Reworking an antibody Fv against a ParE toxin, one variant at a time

The target is ParE, a plasmid stabilization system protein from Roseobacteraceae; proteins of this family are typically the toxin half of a toxin–antitoxin pair. The binder is an antibody Fv, a VH domain paired with a VL domain. Every structure and every binding outcome described here comes from computation; none has been measured in a laboratory. Residues are numbered sequentially along each chain as shown, not by an antibody numbering scheme.

Target sequence: MRVVYLRSAAADLRWLRSYYGRVFPDGVPKARAAVRRMESLLLDNPFIGTATHRPEVRRLRIARTPFFVLYRPAPERIEILRVIDSRSLDSTIEAD

Starting design: VH: QVQLQESGPGLVKPSETLSLTCAVSGYSISGGYWWGWIRQPPGKGLEWIGSINGEGITFYNPSLKSRVTISVDTSKNQFSLKLSSVTAADTAVYYCAGFDTDTFSFENWGQGTLVTVSS VL: QSVLTQPPSVSAAPGQKVTISCSGSSSNIGDYFVSWYQQLPGTAPKRLIYDDDDRPSGIPDRFSGSKSGTSATLGITGLQTGDEADYYCGTLGSKSLYVFGGGTKLEIK

Co-folded model of the target and the binder:
């Protein structure tokens, strides 16, 4: 079982990498470590995240960061759909 | 404020089933927490028994898994514990608690209820 | 069954400081985040620390947490008689959703 970032999540990550590289370069190693820990947690506990109103999509905070992932457990992989800043409310992601 | 309250018989005979209920108020049982049972034998430490979410997905302590059933009743905002084939070793204070997946910790605890297994 | 090892007891005088250790493995403390719980005599446990070193609202800053490798530490400064309690570490485990340490009795003398 492995973690796969879908195109929407990859775009989120490219934006975040560019932002942190300019604004908070000292935070990049800590953010990368937090993401790796989140990936390990999801591989061990695919259903640990909070259910959303979309039945297959779950939400989990990336610990020690303001970011959440939206993800979907699948038989052979964990699909990361989005990486979202919790300080930026996006009604299309939390609502149907 | 999330509040949890355990209820059930305080005395259970050996070989029977221990059955407890936790009532949750101030928060929906389907609201994203995992709901746990933790026990503490007199004078001893805490032991996690298992947890359930509002969808009915469960995790159990491997050492107890064969005897434990945790279930949720969303219409009553309650979850429950059944522990079968009890012995004196199952005498403990039983706590229910809410597990927050944002902090990966048990944030809110009930006051606990003592269950004694005795013939 | 204490997968996480804590000293059975520690003691200190009022106003002093103590540390309480919690030793685990790569598959629990090493991979996951540690929480600390206080249990005052005759009461339910209360969360003191989560995410290795974060304090919930209302917990004074004289309580602190840290982690190095597979060991975690709770620090308490400015000890008060009301701090006399049992203290438990807890974290996720590789084959269970959660595990607690064996507990440490803090005695204020």
């Amino acid at each position: 079982m492995r973690v796969v970032y879908l195109r929407s999540a990859a775009a989120d990550l490219r934006w975040l990498r560019s932002y942190y590289g300019r604004v908070f370069p000292d935070g990049v190693p800590k953010a990368r470590a937090a993401v790796r820990r989140m990936e390990s947690l999801l591989l061990d506990n695919p259903f640990i995240g909070t259910a959303t109103h979309r039945p297959e999509v779950r939400r989990l905070r990336i610990a020690r960061t303001p970011f959440f992932v939206l993800y979907r457990p699948a038989p052979e992989r964990i699909e990361i759909l989005r990486v979202i800043d919790s300080r930026s409310l996006d009604s299309t992601i939390e609502a149907d | 404020q999330v509040q949890l309250q355990e209820s059930g018989p305080g005395l259970v005979k050996p070989s029977e089933t221990l059955s407890l209920t936790c009532a949750v108020s101030g928060y929906s049982i389907s609201g994203g927490y995992w709901w746990g049972w933790i026990r503490q034998p007199p004078g001893k430490g805490l032991e996690w028994i298992g947890s359930i979410n509002g969808e009915g997905i469960t995790f159990y302590n491997p050492s107890l898994k064969s005897r434990v059933t945790i279930s949720v009743d969303t219409s009553k905002n309650q979850f429950s514990l059944k522990l079968s084939s009890v012995t004196a070793a199952d005498t403990a204070v039983y706590y229910c608690a809410g597990f927050d997946t944002d902090t990966f910790s048990f944030e809110n605890w009930g006051q606990g209820t003592l269950v004694t297994v005795s013939s | 069954q204490s997968v996480l090892t804590q000293p059975p007891s520690v003691s200190a005088a009022p106003g002093q400081k103590v540390t309480i250790s919690c030793s685990g493995s790569s598959s629990n403390i090493g991979d996951y985040f540690v929480s600390w719980y206080q249990q005052l005599p005759g009461t339910a446990p209360k969360r003191l620390i989560y995410d290795d070193d974060d304090r919930p609202s209302g917990i004074p800053d004289r309580f602190s947490g840290s982690k190095s490798g597979t060991s975690a530490t709770l620090g308490i400064t400015g000890l008060q008689t009301g701090d006399e309690a049992d203290y438990y570490c807890g974290t996720l485990g590789s084959k269970s959703l959660y595990v607690f340490g064996g507990g440490t009795k803090l005695e204020i003398k």

The starting design sits on a target surface rich in arginine. In VH, W34 (CDR-H1) lies against I48 in a target loop and its side chain hydrogen-bonds to the I48 backbone. E55 (CDR-H2) forms a salt bridge with R58 on a strand, while I57 rests on F47. In CDR-H3, T101 touches I48, and F104 covers L41, on a helix, and L60, on a strand. In VL, CDR-L1 supplies Y32, which touches L41 and hydrogen-bonds to D44, and F33, which lies against R37, A63 and R64. In CDR-L2, D51 and D53 both form salt bridges with R64, and the D51 backbone adds a hydrogen bond. Each variant below is compared with the best design so far, called the baseline; at first, that is the starting design.

The first variant combines VH E55G/T101H/D102G with VL D53S. It is predicted to bind much more weakly, so the baseline stays. The mutations replace the partners of R58 and R64, the threonine beside I48, and an aspartate that only grazes R61. The model finds no dependable placement for the variant, so its new contacts cannot be read. Three acidic side chains disappear from a binder facing arginines, which probably hurts, but the four changes cannot be separated.

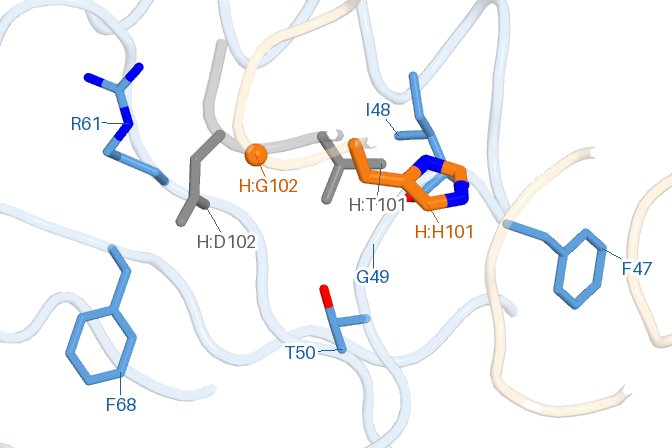
Close-up of VH T101H/D102G near target residues I48, T50 and R61, with the old side chains in gray, the new ones in orange and the target in blue. Dashes in these pictures mark polar contacts in a single prediction; some don't hold up in repeat predictions, and the text doesn't count them.

The next variant carries VH E55Q/T103W and VL Y32N/D51E. The modelled interaction again gets much weaker, and the starting design remains the baseline. E55 and D51 hold salt bridges with R58 and R64, Y32 contacts L41 and D44, and T103, in CDR-H3, has no steady partner. With no reliable pose for the variant, the replacements cannot be followed. Glutamine has no charge to offer R58, a likely handicap, though any of the other three mutations could share the blame.

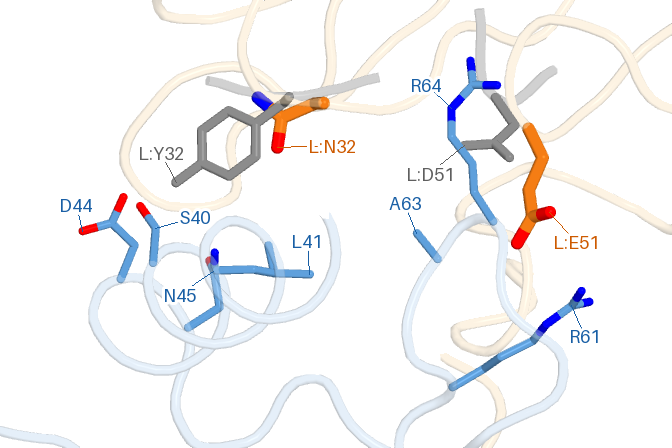
Close-up of VL Y32N/D51E near target residues L41, D44 and R64.

VH G32Y/F104W puts a larger aromatic residue in each of two heavy-chain loops. By the model, this variant is far less likely to bind, and it is set aside. G32 (CDR-H1) lies at the edge of T50, while F104 fills the space over L41 and L60. The prediction offers no trustworthy pose to show where the new rings go. Extra bulk may not fit where the baseline is already close to the target, but the pair does not reveal which mutation matters more.

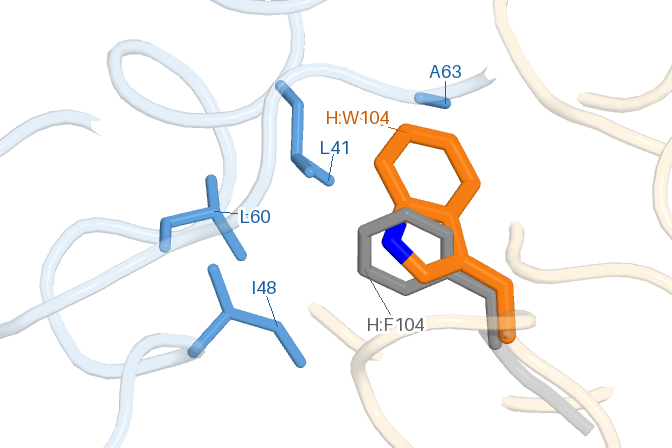
Close-up of VH F104W near target residues L41, I48, L60 and A63.

A single mutation follows in CDR-L3: VL S96N. Predicted affinity is lower, though the drop is less severe than in the variants above, and the baseline does not change. S96 has no steady contact with the target, so no known interaction is being given up. The variant's own position is too uncertain to interpret, and the contacts do not explain the loss.

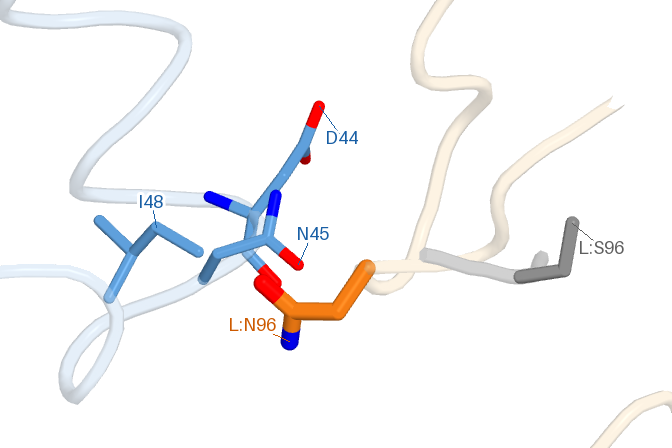
Close-up of VL S96N, with the variant laid onto the earlier design's pose, near target residues D44, N45 and I48.

Now the same S96N is joined by a CDR-L1 mutation, giving VL I29D/S96N. This variant is predicted to strengthen binding and becomes the new baseline, so both mutations are carried forward. The N96 backbone hydrogen-bonds to N45, as does that of G93; S94 touches D44, and D52 forms a salt bridge with R37. F33 loses its contact with R64. Since S96N alone did worse, adding I29D makes the difference in this setting. D29 touches nothing on the target, so its effect is presumably indirect, perhaps through the loop's shape or the added negative charge.

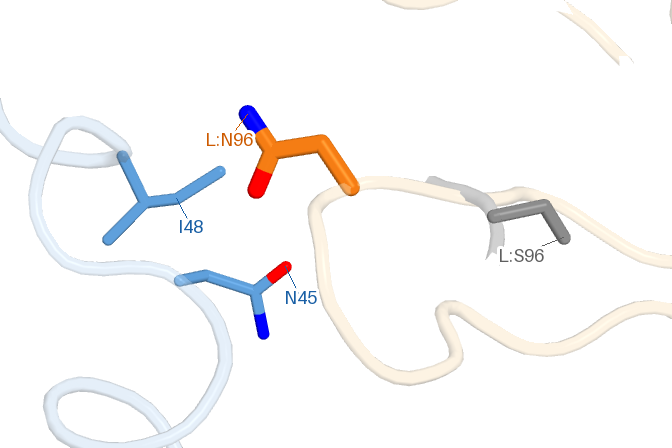
Close-up of VL S96N, with the old binder laid onto the new pose, near target residues N45 and I48.

On that baseline, VH E55N/F104H is combined with VL L92Y/G93R. The modelled interaction becomes much weaker, and none of the four mutations is kept. E55 had its salt bridge with R58 and a contact with A51; F104 covered L41 and L60; L92 (CDR-L3) touched I48; and the G93 backbone bonded to N45. No credible pose emerges for the variant. Histidine is more polar than phenylalanine and so probably suits the leucines less well, but this is only one of several possible causes.

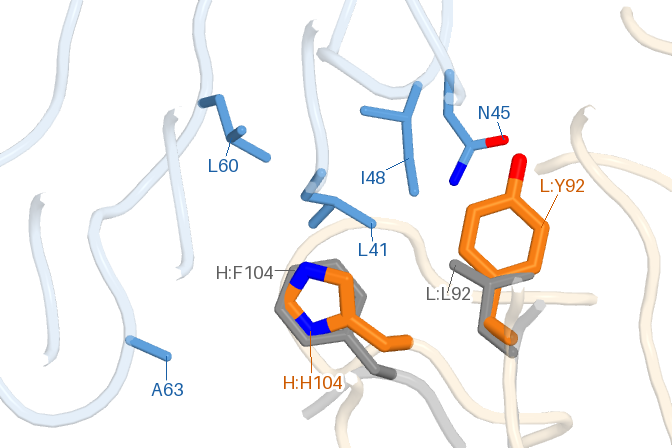
Close-up of VH F104H and VL L92Y near target residues L41, I48, L60 and A63.

VL D51W tests one CDR-L2 position by itself. Predicted affinity is about the same, and the baseline keeps D51. The aspartate's salt bridge with R64 is gone, but W51 spreads over R61, A63 and R64, and the backbone hydrogen bond to R64 survives. It seems that broad aromatic contact can roughly make up for a lost charge here, since a flat ring can lie against an arginine side chain.

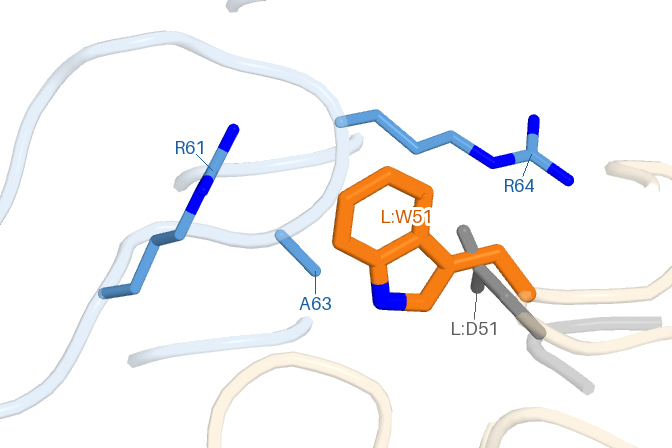
Close-up of VL D51W near target residues R61, A63 and R64.

The next variant joins VH G32N to VL F33M/D51Y/D53Q. It is more likely to bind, by the model, and all four mutations enter the baseline. N32 now hydrogen-bonds to T50, which G32 only skirted. M33 keeps the contacts of F33 with R37 and A63. Y51 and Q53 give up salt bridges with R64 but still touch it, and Y51 also reaches A63. The new polar contact at T50 may help; even so, the gain belongs to the set, not to any one member.

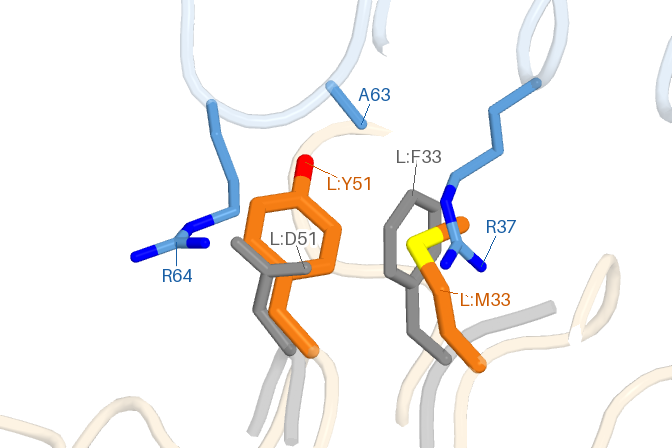
Close-up of VL F33M/D51Y near target residues R37, A63 and R64.

VH E55T now appears with VL Y32E/Y51V/N96L. This variant is predicted to weaken binding severely, and the baseline holds. The mutations affect the E55 salt bridge with R58, the Y51 contacts with A63 and R64, the backbone bond from N96 to N45, and Y32, which at this stage only brushes R37. The variant has no pose firm enough to read. Threonine cannot pair with R58 by charge, and valine covers less surface than tyrosine; either could contribute, but neither is tested alone.

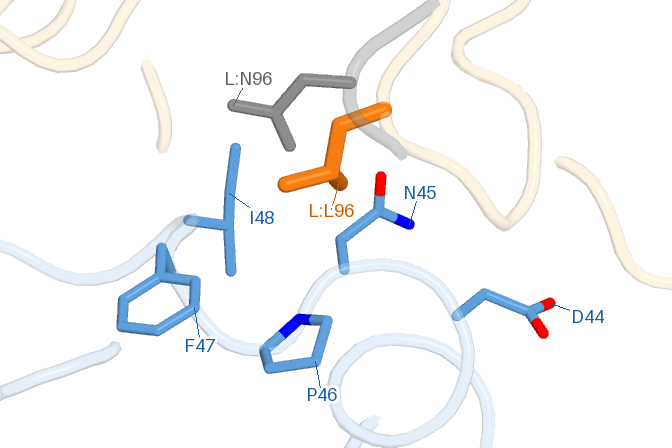
Close-up of VL N96L, with the variant laid onto the earlier design's pose, near target residues N45, F47 and I48.

VH N32G with VL D31I/Y51D/N96S returns three positions to their starting residues and adds a new change at D31. Predicted affinity is lower, and the baseline keeps its own residues. G32 loses the hydrogen bond to T50, and I31 loses a marginal contact with R37 and S40. D51 regains its salt bridge with R64 but no longer covers A63, while S96 still makes its backbone bond to N45. Elsewhere, W34 leaves I48 and D102 loses a salt bridge with R61, though T101 gains a hydrogen bond to T50. The restored charge at position 51 apparently does not compensate for the combined losses.

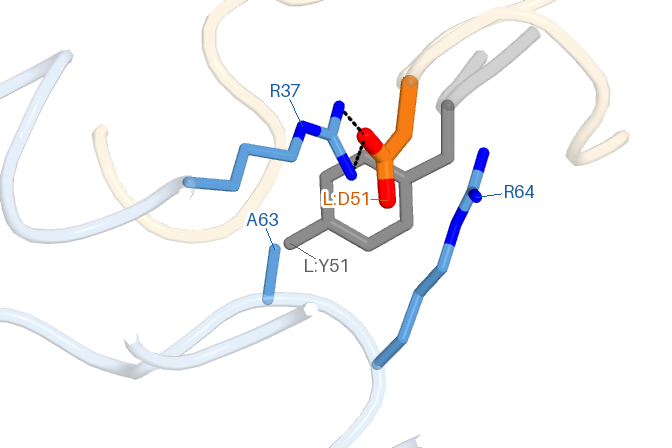
Close-up of VL Y51D near target residues R37, A63 and R64.

VL M33E places a negative charge in the middle of CDR-L1. The modelled interaction gets much stronger, and E33 joins the baseline. Where M33 only touched R37 and A63, E33 forms a salt bridge with R37 and also contacts A63 and R64. The whole pose shifts: N32 and W34 of VH gain contacts with T50 and N45, and I57 with F47, while VL D54 loses a salt bridge with R64. Glutamate probably suits this spot because it meets positive charge while keeping enough length to touch its surroundings.

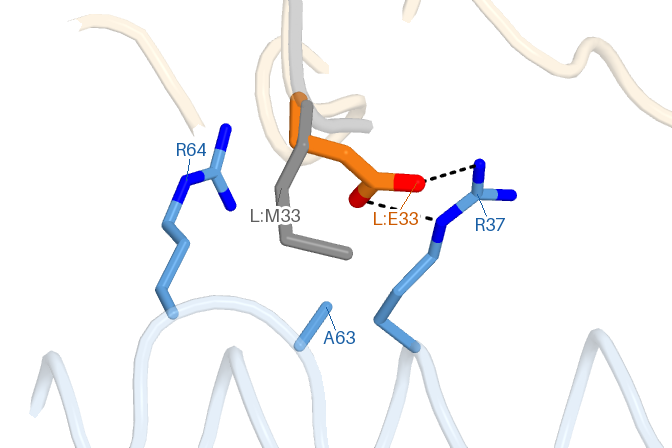
Close-up of VL M33E, with the old binder laid onto the new pose, near target residues R37, A63 and R64.

VL D31L/Y32I makes the neighbouring residues greasy. This variant is far less likely to bind, according to the prediction, and the baseline is unchanged. In the shifted pose, the backbones of D31 and Y32 both hydrogen-bond to R64, and Y32 also touches R37. L31 turns to S40 and L41 instead, and I32 has no steady contact. E33 loses its contact with R64, and VH W34 and F59 lose theirs with N45. Aliphatic side chains offer arginine neither charge nor an aromatic face, a plausible reason for the decline, though the two changes are not separated.

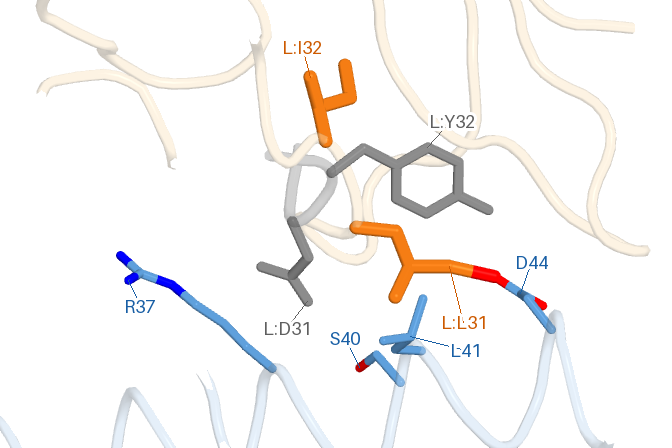
Close-up of VL D31L/Y32I, with the old binder laid onto the new pose, near target residues R37, S40, L41 and D44.

VL G30L changes a CDR-L1 residue that does not touch the target. Even so, the variant is predicted to bind much more weakly and is not adopted. L30 makes no steady contact either. Around it, the D31 backbone bond to R64 disappears, as do the contacts of VH W34 and F59 with N45; Y32 moves to L41 and D44. Glycine allows backbone shapes that leucine does not, so the mutation may act by reshaping the loop.

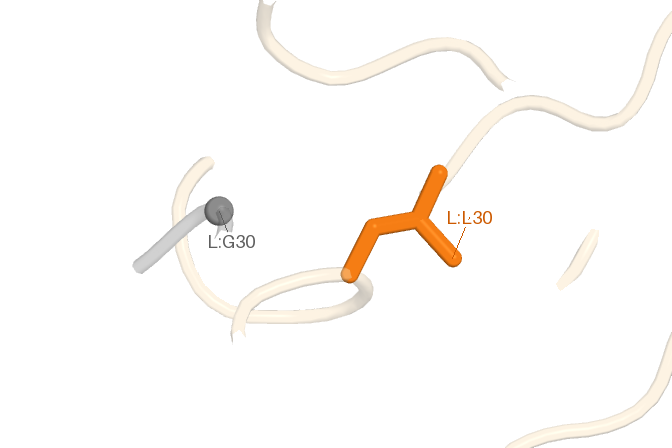
Close-up of VL G30L, with the old binder laid onto the new pose and no target residue close enough to be drawn.

VL E33D keeps the negative charge but shortens the side chain. Predicted affinity is much lower, and E33 stays in the baseline. D33 forms salt bridges with both R37 and R64, yet the contact with A63 is gone, and so are the backbone bonds from D31 and Y32 to R64 and the W34 contact with N45. Charge alone is evidently not enough in the model; the shorter side chain may fail to support the same arrangement.

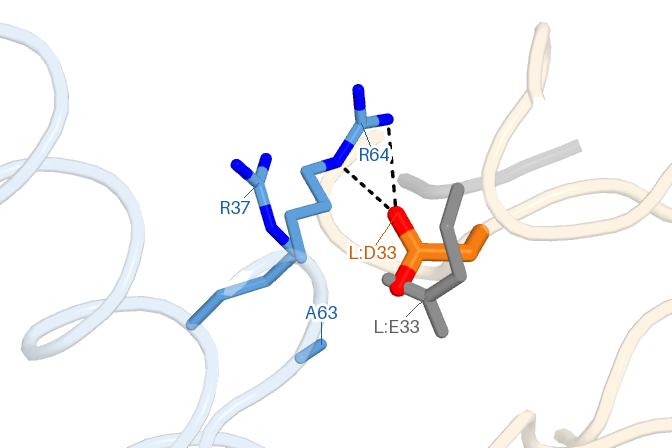
Close-up of VL E33D near target residues R37, A63 and R64.

VH W34Y/T101Y alters CDR-H1 and CDR-H3 together. The model expects much weaker binding, so the baseline stands. Y34 still touches I48 but loses both the contact with N45 and the side-chain hydrogen bond to the I48 backbone. Y101 gains a contact with I48, while F104 loses L60. Tyrosine is smaller than tryptophan and probably covers less of this loop, although the added bulk at position 101 could matter as much.

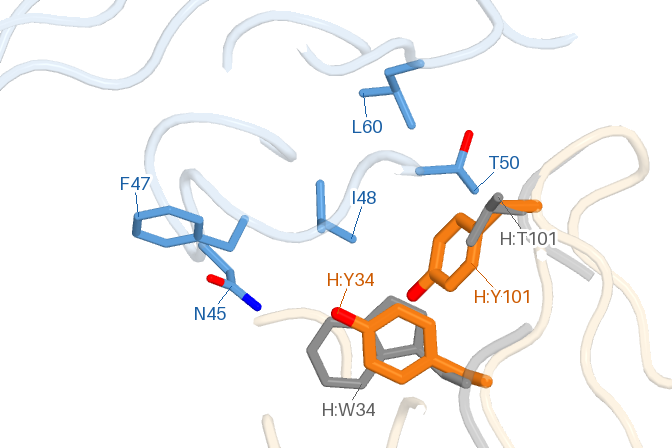
Close-up of VH W34Y/T101Y near target residues N45, I48, T50 and L60.

The best design is therefore the baseline reached with VL M33E. It differs from the start by VH G32N and VL I29D/F33E/D51Y/D53Q/S96N, and its predicted binding is far stronger than that of the starting design.

Final design: VH: QVQLQESGPGLVKPSETLSLTCAVSGYSISGNYWWGWIRQPPGKGLEWIGSINGEGITFYNPSLKSRVTISVDTSKNQFSLKLSSVTAADTAVYYCAGFDTDTFSFENWGQGTLVTVSS VL: QSVLTQPPSVSAAPGQKVTISCSGSSSNDGDYEVSWYQQLPGTAPKRLIYYDQDRPSGIPDRFSGSKSGTSATLGITGLQTGDEADYYCGTLGSKNLYVFGGGTKLEIK

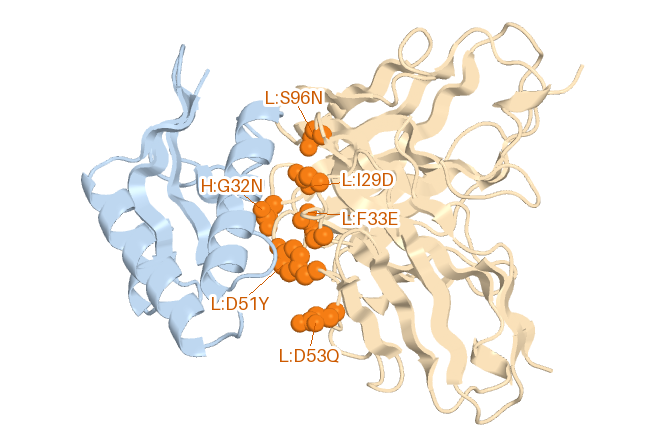
The whole final complex, with the target in pale blue, the binder in pale orange and the side chains that differ from the start shown as orange spheres.

For this target, the predictions favor a binder that answers its arginines with well-placed acids and covers its small greasy patches with large side chains. The clearest lesson is at VL 33, beside R37, A63 and R64: glutamate is strongly preferred to methionine, and aspartate, with the same charge, falls well short. VL 30 is best left as glycine. At VL 51, a large aromatic residue is a sound choice; tryptophan matches aspartate when tested alone, and tyrosine belongs to the best design. VL D31 and Y32 should stay, since their backbones hold R64 and replacing both with aliphatic residues is costly.

In VH, E55 faces R58, and every variant that replaces it does badly, always alongside other changes; keeping the acid is the cautious choice. The same caution applies to W34 over N45 and I48, and to F104 over L41, L60 and A63, where a large aromatic residue fits and the substitutes tried all sit in losing combinations. D102, which pairs with R59 in the final model, also merits keeping. Asparagine at VH 32 suits T50, though its share of the gain is not isolated. VL N96 helps only in company: it lowers predicted affinity alone and raises it with I29D. What to avoid is removing acids that face arginines, trimming the aromatic residues over the greasy patches, and assuming that a residue without contacts is free to change.